Q: A proline, the first of three in a row, sits just beyond a strand in the site on this target, an XdhC/CoxF family protein from Alphaproteobacteria. A 75-residue minibinder is modelled against it.

The target sequence is: MVESADGTQLFLTVSVPPPRLVLIGAVHISQALVPMAQIAGFDVVVIDPRTAFATPERFPGGTLLAEWPEDVQDQVALDPYTAVAALTHDPKIDDAPLRAALAAGCFYVGALGSRKTHARRRERLLEAGVSAADFERLDAPIGADIGAASPAEIAVAVLANVIRALRKGPETAS

The starting binder is: MKRFEYEFEIQMFDMEKIMEVVEKIVEEIAKRYPKSNIYVDVIITREEVKKGHSSKRVDGYKVRIIVIVEELENN

The two are predicted to dock like this:
């Protein structure tokens, strides 16, 4: 409630939709992460063109798009209220959505891979026109450093960093 | 006592800009109706919306804004 000097009182209520989490890759990590993120209040979409992995049996409930990420940009619009995690480790699949998420100002952008893989990714993305400042926004190696080993533990680590970015903003580059 | 109701529906693609638009609408109504109780309910949902002049529908936000104004008596 806000009251102005002339006695005006304002009562404002805002109902917002869930933030979106876009997972690139129908992998074991995303199988664990989808239900965790839904419980945590995210609208989750999984995108993977590889039909051997992108099956409804592995991803029930209509969260799956068995398409190339660049082919569904109108269906899954990226914006600052969206988080993107690239989980295939295949640059032919991961690079385009990473570039699009950075350009759209997504509140979180993360990428699976070793530090060596990330150094190679830097070369490709900078050559493709991504600014150095934008590249430093990537959470890579993806997820909170909790010593995660299993796909489910990695999913917890990723979700932790997604939530941190939503509530506190990025604290450090990568 | 006078009571006015307004309902607005807009389509947008940026959550941060939605709140800027809401603030501007509220400011304009507050200027028009001084010494009033103003109740604003903003409901934002994800929906497929038409983008520009294209027939293609894309993912965006529908913003429904309900404003009720109750003018206070000058007593």
């Amino acid at each position: 409630m806000v009251e102005s000097a002339d006695g005006t009182q304002l009562f404002l209520t805002v109902s917002v939709p869930p933030p979106r989490l876009v997972l690139i890759g129908a992998v074991h990590i995303s199988q664990a992460l989808v239900p965790m993120a839904q419980i945590a209040g995210f609208d989750v979409v999984v995108i993977d063109p590889r039909t051997a992995f992108a099956t409804p049996e592995r991803f029930p409930g209509g969260t799956l798009l068995a398409e190339w990420p660049e082919d569904v940009q109108d269906q899954v619009a990226l914006d600052p209220y969206t988080a993107v995690a690239a989980l295939t480790h295949d640059p032919k699949i991961d690079d385009a959505p990473l570039r699009a998420a950075l350009a759209a100002g997504c509140f979180y952008v993360g990428a699976l891979g070793s530090r060596k893989t990330h150094a190679r990714r830097r070369e490709r993305l900078l050559e493709a026109g991504v600014s150095a400042a934008d590249f430093e926004r990537l959470d890579a190696p993806i997820g909170a450093d909790i010593g995660a080993a299993s796909p489910a533990e990695i999913a917890v680590a990723v979700l932790a960093n997604v939530i941190r970015a939503l509530r506190k903003g990025p604290e450090t580059a990568s | 006592m006078k009571r006015f109701e307004y309902e607005f529906e807009i389509q947008m693609f940026d959550m941060e800009k939605i709140m800027e638009v809401v603030e501007k609408i509220v400011e304009e109504i507050a200027k028009r109706y001084p010494k009033s109780n103003i109740y604003v309910d903003v409901i934002i949902t994800r929906e497929e919306v038409k983008k520009g002049h294209s027939s293609k529908r894309v993912d965006g936000y529908k913003v429904r804004i309900i404003v009720i104004v109750e003018e206070l008596e000058n007593n």

How do they fit together?

A: That proline is the target's Pro17. The binder's second strand runs alongside target residues Gln9 to Ser15, joined by backbone hydrogen bonds. Its first helix covers nonpolar side chains there, and its third strand meets the target loop from Asp74 to Tyr81. All structures and binding outcomes here are computed estimates, and none has been measured. Each mutant is built on and compared with the reference, the best design so far.

Q: Binder Tyr39, in the second strand, rests against target Phe11. Suppose someone swapped in Y39F. Would that be an upgrade for binding?

A: No, the prediction is more of a wash. Phenylalanine keeps the Phe11 contact, which suggests the hydroxyl adds little. Nearby, binder Asn37 gains a hydrogen bond to the backbone of target Gln9, while binder Ser36 loses one.

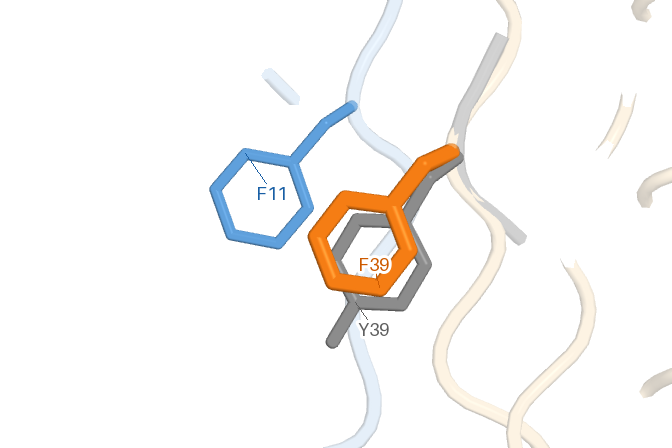
Y39F beside target Phe11, with the old side chain in gray, the new one in orange and target residues in blue. Only one of the repeated predictions is pictured each time, with dashes for its possible hydrogen bonds; a bond that most other predictions lack is treated as absent in the text.

Q: Binder Tyr6, in the first strand, has no steady contact with the target. What is the expected binding outcome of Y6F?

A: Probably unchanged binding. Phenylalanine makes no steady contact either, and the backbone bond from binder Ser36 to target Gln9 drops out. The starting design remains the reference.

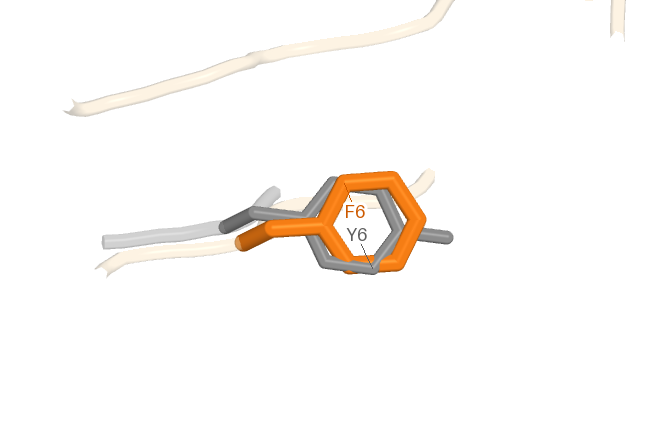
Y6F, with no target residue near enough to draw.

Q: Binder Ile44, in the second strand, pairs its backbone with target Ser15 and nestles against Val16 and Pro17. Classify the effect of I44Y on binding as increased, decreased, or unchanged.

A: Decreased, and sharply, in the prediction. The mutant has no reliable docked arrangement, so there are no new contacts to describe. A long ring with a polar tip plausibly fits poorly where a compact hydrocarbon sat.

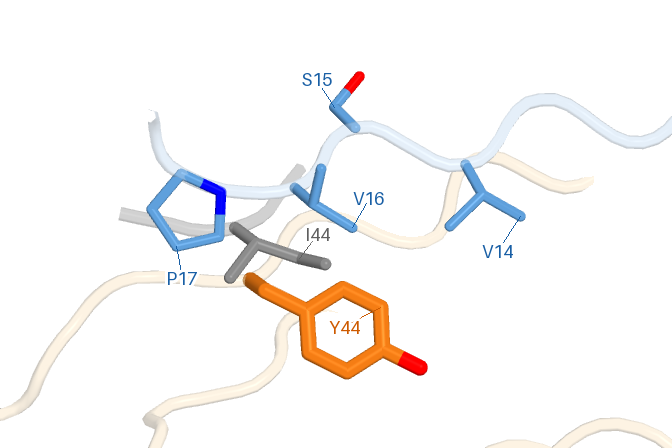
I44Y with target Val14, Ser15, Val16 and Pro17.

Q: Binder Val40, midway along that strand, hydrogen-bonds to the backbone of target Phe11 and Thr13 and touches Leu12. Can I order V40K without worrying about losing binding?

A: No, predicted binding drops steeply, and the complex cannot be placed with confidence. Valine is small, nonpolar and well suited to strands. Lysine gives that up and would probably bring a charge against the greasy Leu12.

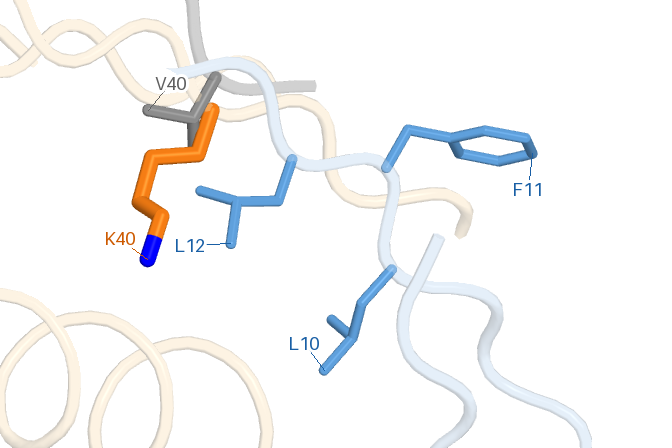
V40K with target Leu10, Phe11 and Leu12.

Q: Binder Lys56, in a loop, forms a salt bridge with target Asp74. State whether K56T is favourable or unfavourable for binding.

A: Neither; it looks neutral in the model. Threonine only grazes Asp74, and binder Asp59 loses its hydrogen bond to the backbone of target Ala77. The salt bridge seems dispensable, perhaps because water competes for charges on a loop.

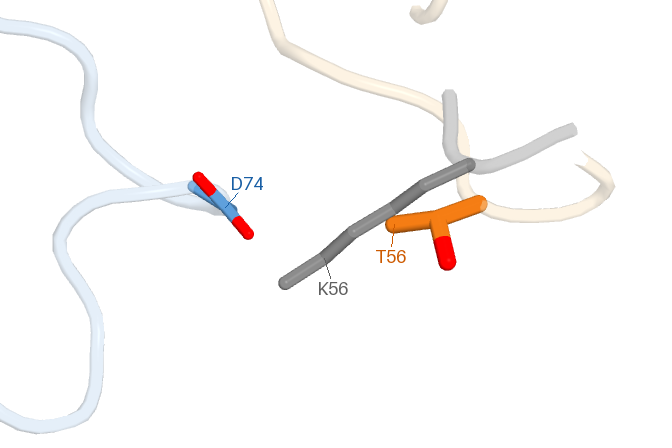
K56T beside target Asp74.

Q: Binder Ile25, in the first helix, has no steady target contact. Lys35, in a binder loop, touches target Asp6 and makes a backbone hydrogen bond to Thr8, and binder Tyr39 meets Phe11. Would swapping in I25K, K35N and Y39W together be an upgrade?

A: Yes, a predicted upgrade, and this mutant becomes the reference. Lys25 stays clear of the target, Asn35 keeps the Thr8 bond but leaves Asp6, and Trp39 lies against Phe11. The broader ring may cover Phe11 better, but no single mutation can take the credit.

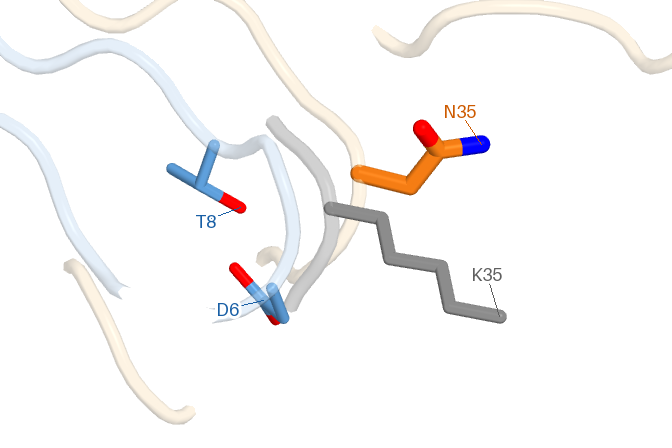
K35N with target Asp6 and Thr8.

Q: On the binder, loop residue Phe13 brushes target Asp79, helix residue Met15 touches Pro17 and Tyr81, and Ile44 sits against Val16 and Pro17. What is the expected outcome of F13I, M15F and I44K together?

A: Probably greatly diminished binding, with no dependable model of the complex. A charge in place of Ile44 is a reasonable suspect, given its nonpolar surroundings, though this mutant cannot separate the three effects.

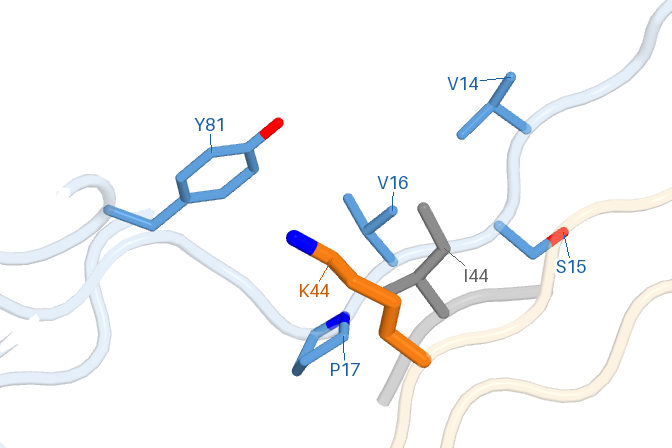
I44K with target Val14, Ser15, Val16, Pro17 and Tyr81.

Q: Binder Asp41, in the second strand, lightly touches target Thr13 and Ser15, while Met15 and Ile44 still meet the target around Pro17. Classify the combined effect of M15F, D41W and I44S.

A: Predicted binding is greatly decreased, and the docking is again uncertain. Serine is probably too small and polar to cover Val16 and Pro17, but either new aromatic residue could also be responsible.

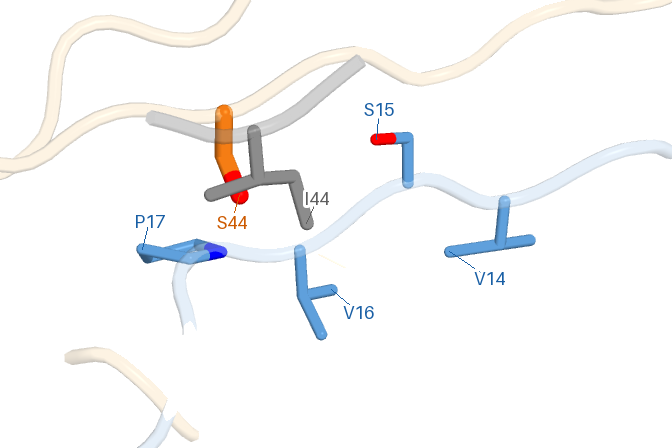
I44S with target Val14, Ser15, Val16 and Pro17.

Q: Binder Met15 reaches from the helix to target Pro17 and Tyr81. Can I order M15W alone without worrying about losing binding?

A: Yes, binding is predicted to improve, and this becomes the reference. Tryptophan keeps those contacts and adds target Val16, so its broad face probably covers the nonpolar patch more fully. That apparently outweighs losses elsewhere: binder Arg46 gives up a salt bridge with target Asp79, and binder Tyr61 leaves Pro17.

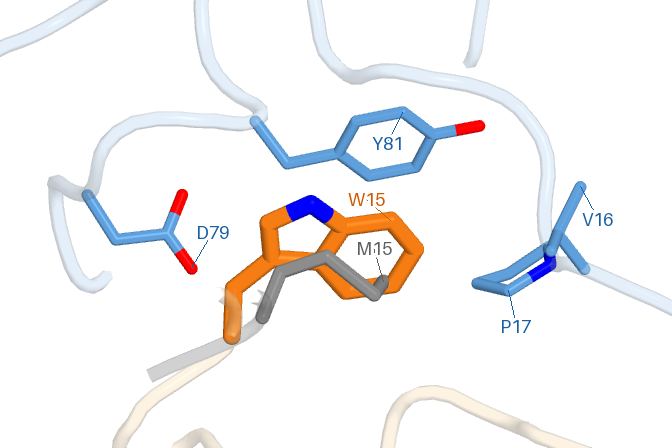
M15W with target Val16, Pro17, Asp79 and Tyr81.

Q: Binder Ile44 still pairs with target Ser15 and contacts Val16 and Pro17. Is I44K on its own favourable or unfavourable?

A: Strongly unfavourable in the prediction, with no trustworthy placement of the binder. This time lysine alone is enough. Together with the tyrosine and serine mutants, it suggests a need for a medium-sized, nonpolar side chain here.

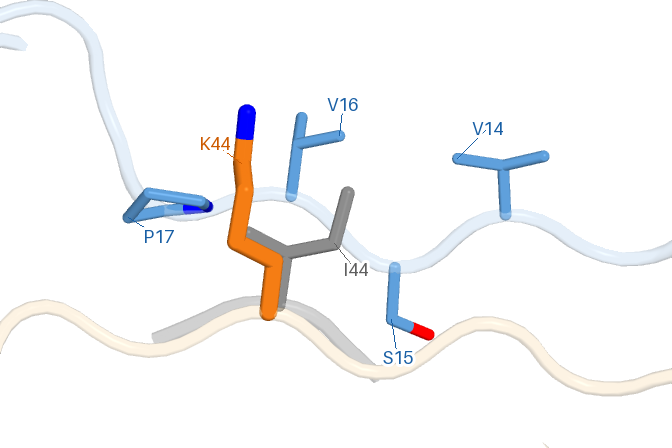
I44K with target Val14, Ser15, Val16 and Pro17.

Q: Binder Ser36, at the start of the second strand, pairs its backbone with target Gln9. Would S36A be an upgrade?

A: No, it is predicted to be a wash. Alanine only skims target Thr8 and Gln9, and binder Asn35 and Ile38 lose their contacts with Thr8. This end of the pairing appears able to loosen at little cost.

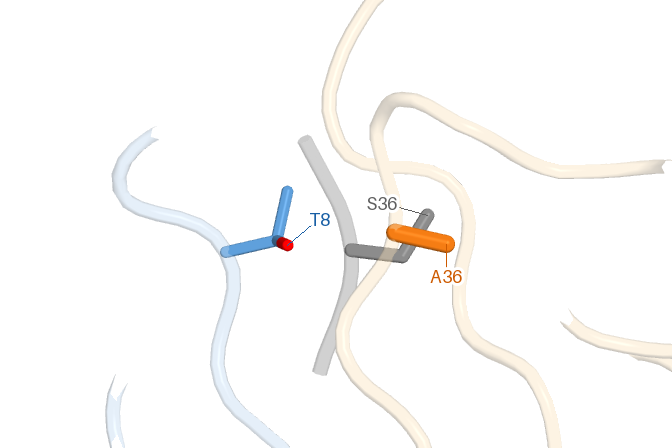
S36A beside target Thr8.

Q: Binder Arg46, further along that strand, lies against target Pro17 and Arg20, close to a like charge, and hydrogen-bonds to the backbone of Tyr81. What is the expected outcome of R46G?

A: Probably much weaker binding. Glycine hardly reaches Pro17, and the binder shifts. Its Trp15 trades target Pro17 and Tyr81 for Val14, its Glu16 leaves Pro80, and its Met12 and Phe13 pick up Asp79 and Tyr81, respectively. Arginine's reach and hydrogen bonding seem to outweigh any repulsion, and glycine may also weaken the strand.

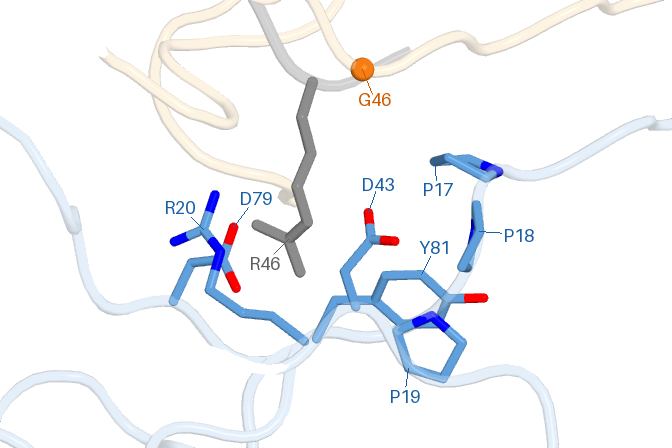
R46G with target Pro17, Pro18, Pro19, Arg20, Asp43, Asp79 and Tyr81.

Q: In the binder's helix, Glu16 touches target Pro80 and Met19 touches Val14. In its third strand, Tyr61 contacts and hydrogen-bonds to target Asp79. Classify the effect of E16Q, M19Q and Y61F together.

A: Markedly decreased, by prediction. Neither glutamine holds a steady contact, and Phe61, lacking the hydroxyl, meets target Tyr81 instead of Asp79. Binder Arg46 regains its salt bridge with Asp79, while binder Lys56 loses its own with Asp74. Lost helix packing and the missing hydrogen bond are both plausible causes.

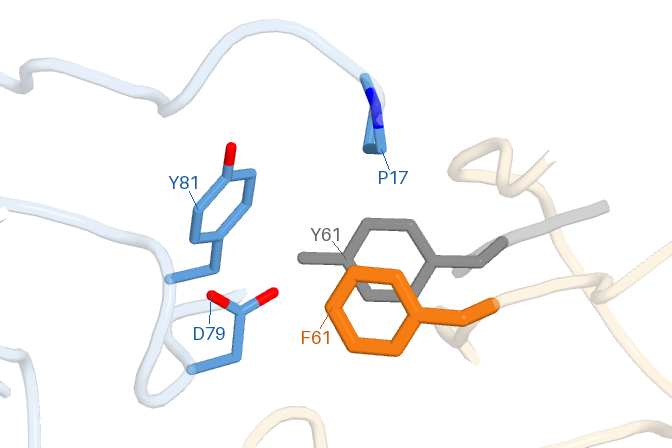
Y61F with target Pro17, Asp79 and Tyr81.

Q: Binder Tyr6 still has no steady target contact. Can I order Y6F on the present reference without worrying about losing binding?

A: Yes, the model expects binding to improve, and this becomes the reference. Phe6 makes no steady target contact itself. Binder Met12 now meets target Asp79, and binder Phe13 gains a backbone hydrogen bond to Asp79 and rests on Tyr81. Binder Trp15 leaves Val16, Pro17 and Tyr81.

These contacts do not explain how removing a distant hydroxyl helps. The same mutation looked neutral in the starting design, so its effect may be indirect and depend on the surrounding sequence.

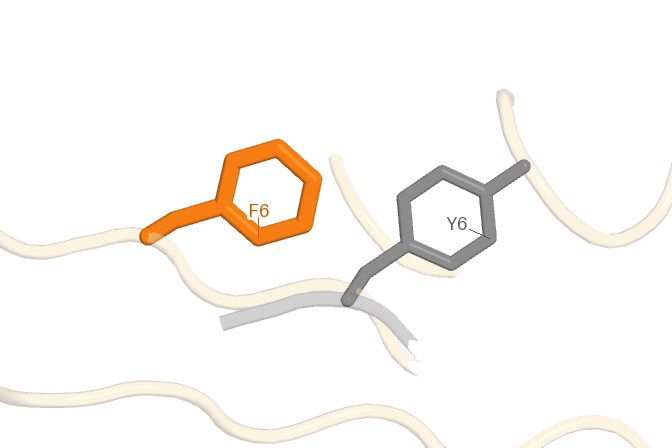
Y6F, with the old binder laid onto the new pose and no target residue near enough to draw.

Q: Binder Asn35 now just brushes target Thr8, and binder Val40 pairs with the target strand beside Leu12. Asp59, in the binder's third strand, forms a salt bridge with target Arg20, hydrogen-bonds to the backbone of Asp74 and Ala77, and touches Gln75. Are N35H, V40F and D59W together favourable or unfavourable?

A: Very unfavourable, according to the model. His35 grazes target Asp6 and Thr8, and Phe40 keeps valine's contacts. Trp59 retains only Gln75, and binder Arg46 slips off Pro17. Losing the aspartate's salt bridge and hydrogen bonds is the most visible explanation, though crowding by Phe40 cannot be excluded.

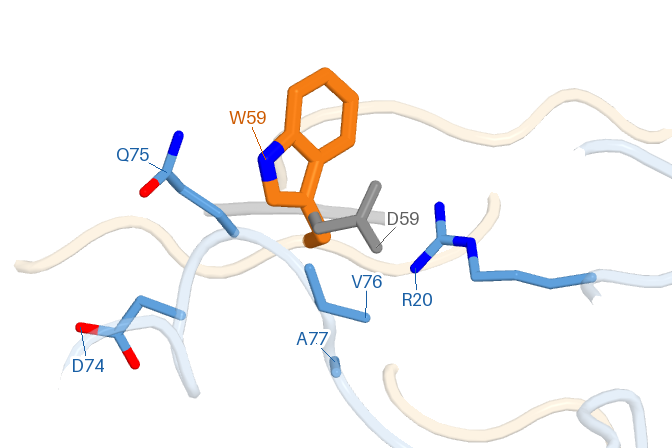
D59W with target Arg20, Asp74, Gln75, Val76 and Ala77.

Q: Binder Phe13 bonds through its backbone to target Asp79 and leans on Tyr81. Binder Trp39 meets Phe11, and Glu48, in the second strand, has no steady contact. Would F13N, W39Y and E48K together be an upgrade?

A: No, a predicted downgrade. Asn13 and Tyr39 keep the same partners, Lys48 comes just within reach of target Gln75, and binder Tyr61 no longer presses against Asp79. Smaller side chains at 13 and 39 may bury less surface, but their effects are not separated here.

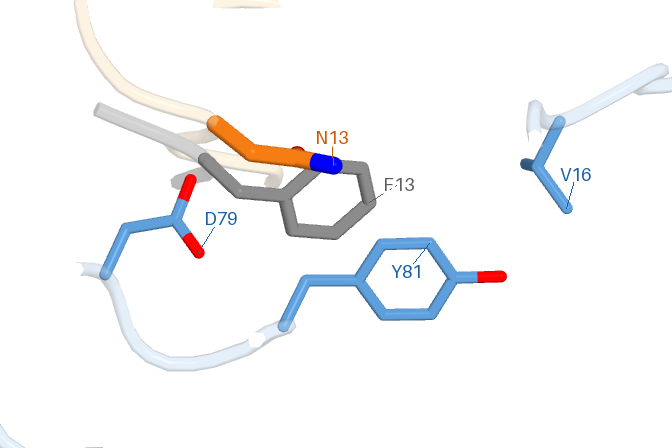
F13N with target Val16, Asp79 and Tyr81.

Q: With binder Phe13 again bonded to target Asp79 and resting on Tyr81, what is the expected outcome of F13L?

A: Probably diminished binding. Leucine keeps both contacts, so they alone do not explain the drop. A flat aromatic ring may suit Tyr81 better, which would also fit the asparagine mutant.

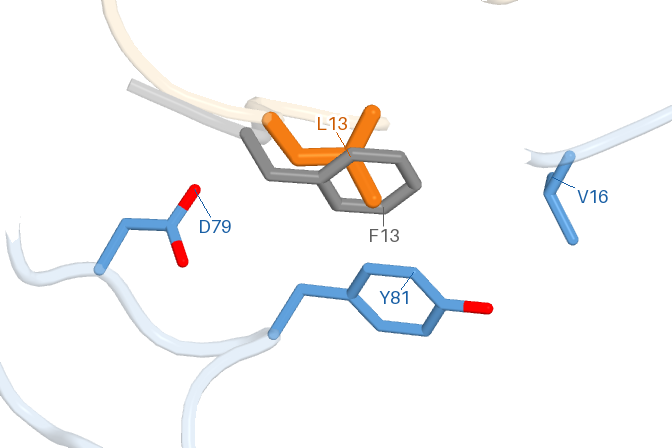
F13L with target Val16, Asp79 and Tyr81.

Q: Which design comes out best overall?

A: The one carrying Y6F, M15W, I25K, K35N and Y39W. It is predicted to bind far better than the starting design, with a confidently modelled interface.

Its sequence is: MKRFEFEFEIQMFDWEKIMEVVEKKVEEIAKRYPNSNIWVDVIITREEVKKGHSSKRVDGYKVRIIVIVEELENN

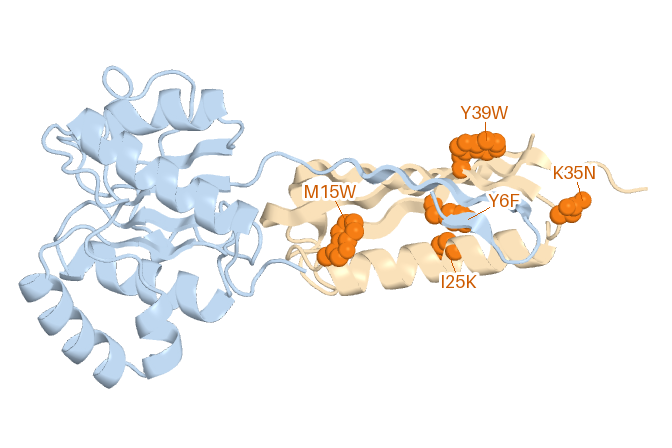
The whole final complex, with the target in pale blue, the binder in pale orange and side chains that differ from the start as orange spheres.

Q: What does this target want from a binder?

A: The predictions favour a strand paired with target Gln9 to Ser15 through binder Ile38, Val40, Val42 and Ile44, whose nonpolar side chains cover target Leu10, Leu12, Val14, Val16 and Pro17. They argue against lysine at binder position 40 and against charged or bulky polar residues at 44.

They also favour aromatic binder residues: Phe13 against target Tyr81, Trp15, which ends up beside Val14, and a ring at 39 against Phe11, though tryptophan's advantage there is not isolated. Phe6 appears to help indirectly, in this sequence only.

Beyond the paired strand, the predictions favour binder Arg46 over glycine; in the final model it lies on target Pro17, bonds to the backbone of Pro18 and forms a salt bridge with Asp43. Binder Asp59 facing target Arg20 and binder Tyr61 bonding to Asp79 look worth keeping, although that evidence comes from combined mutations. Binder positions 36 and 56 appear more forgiving.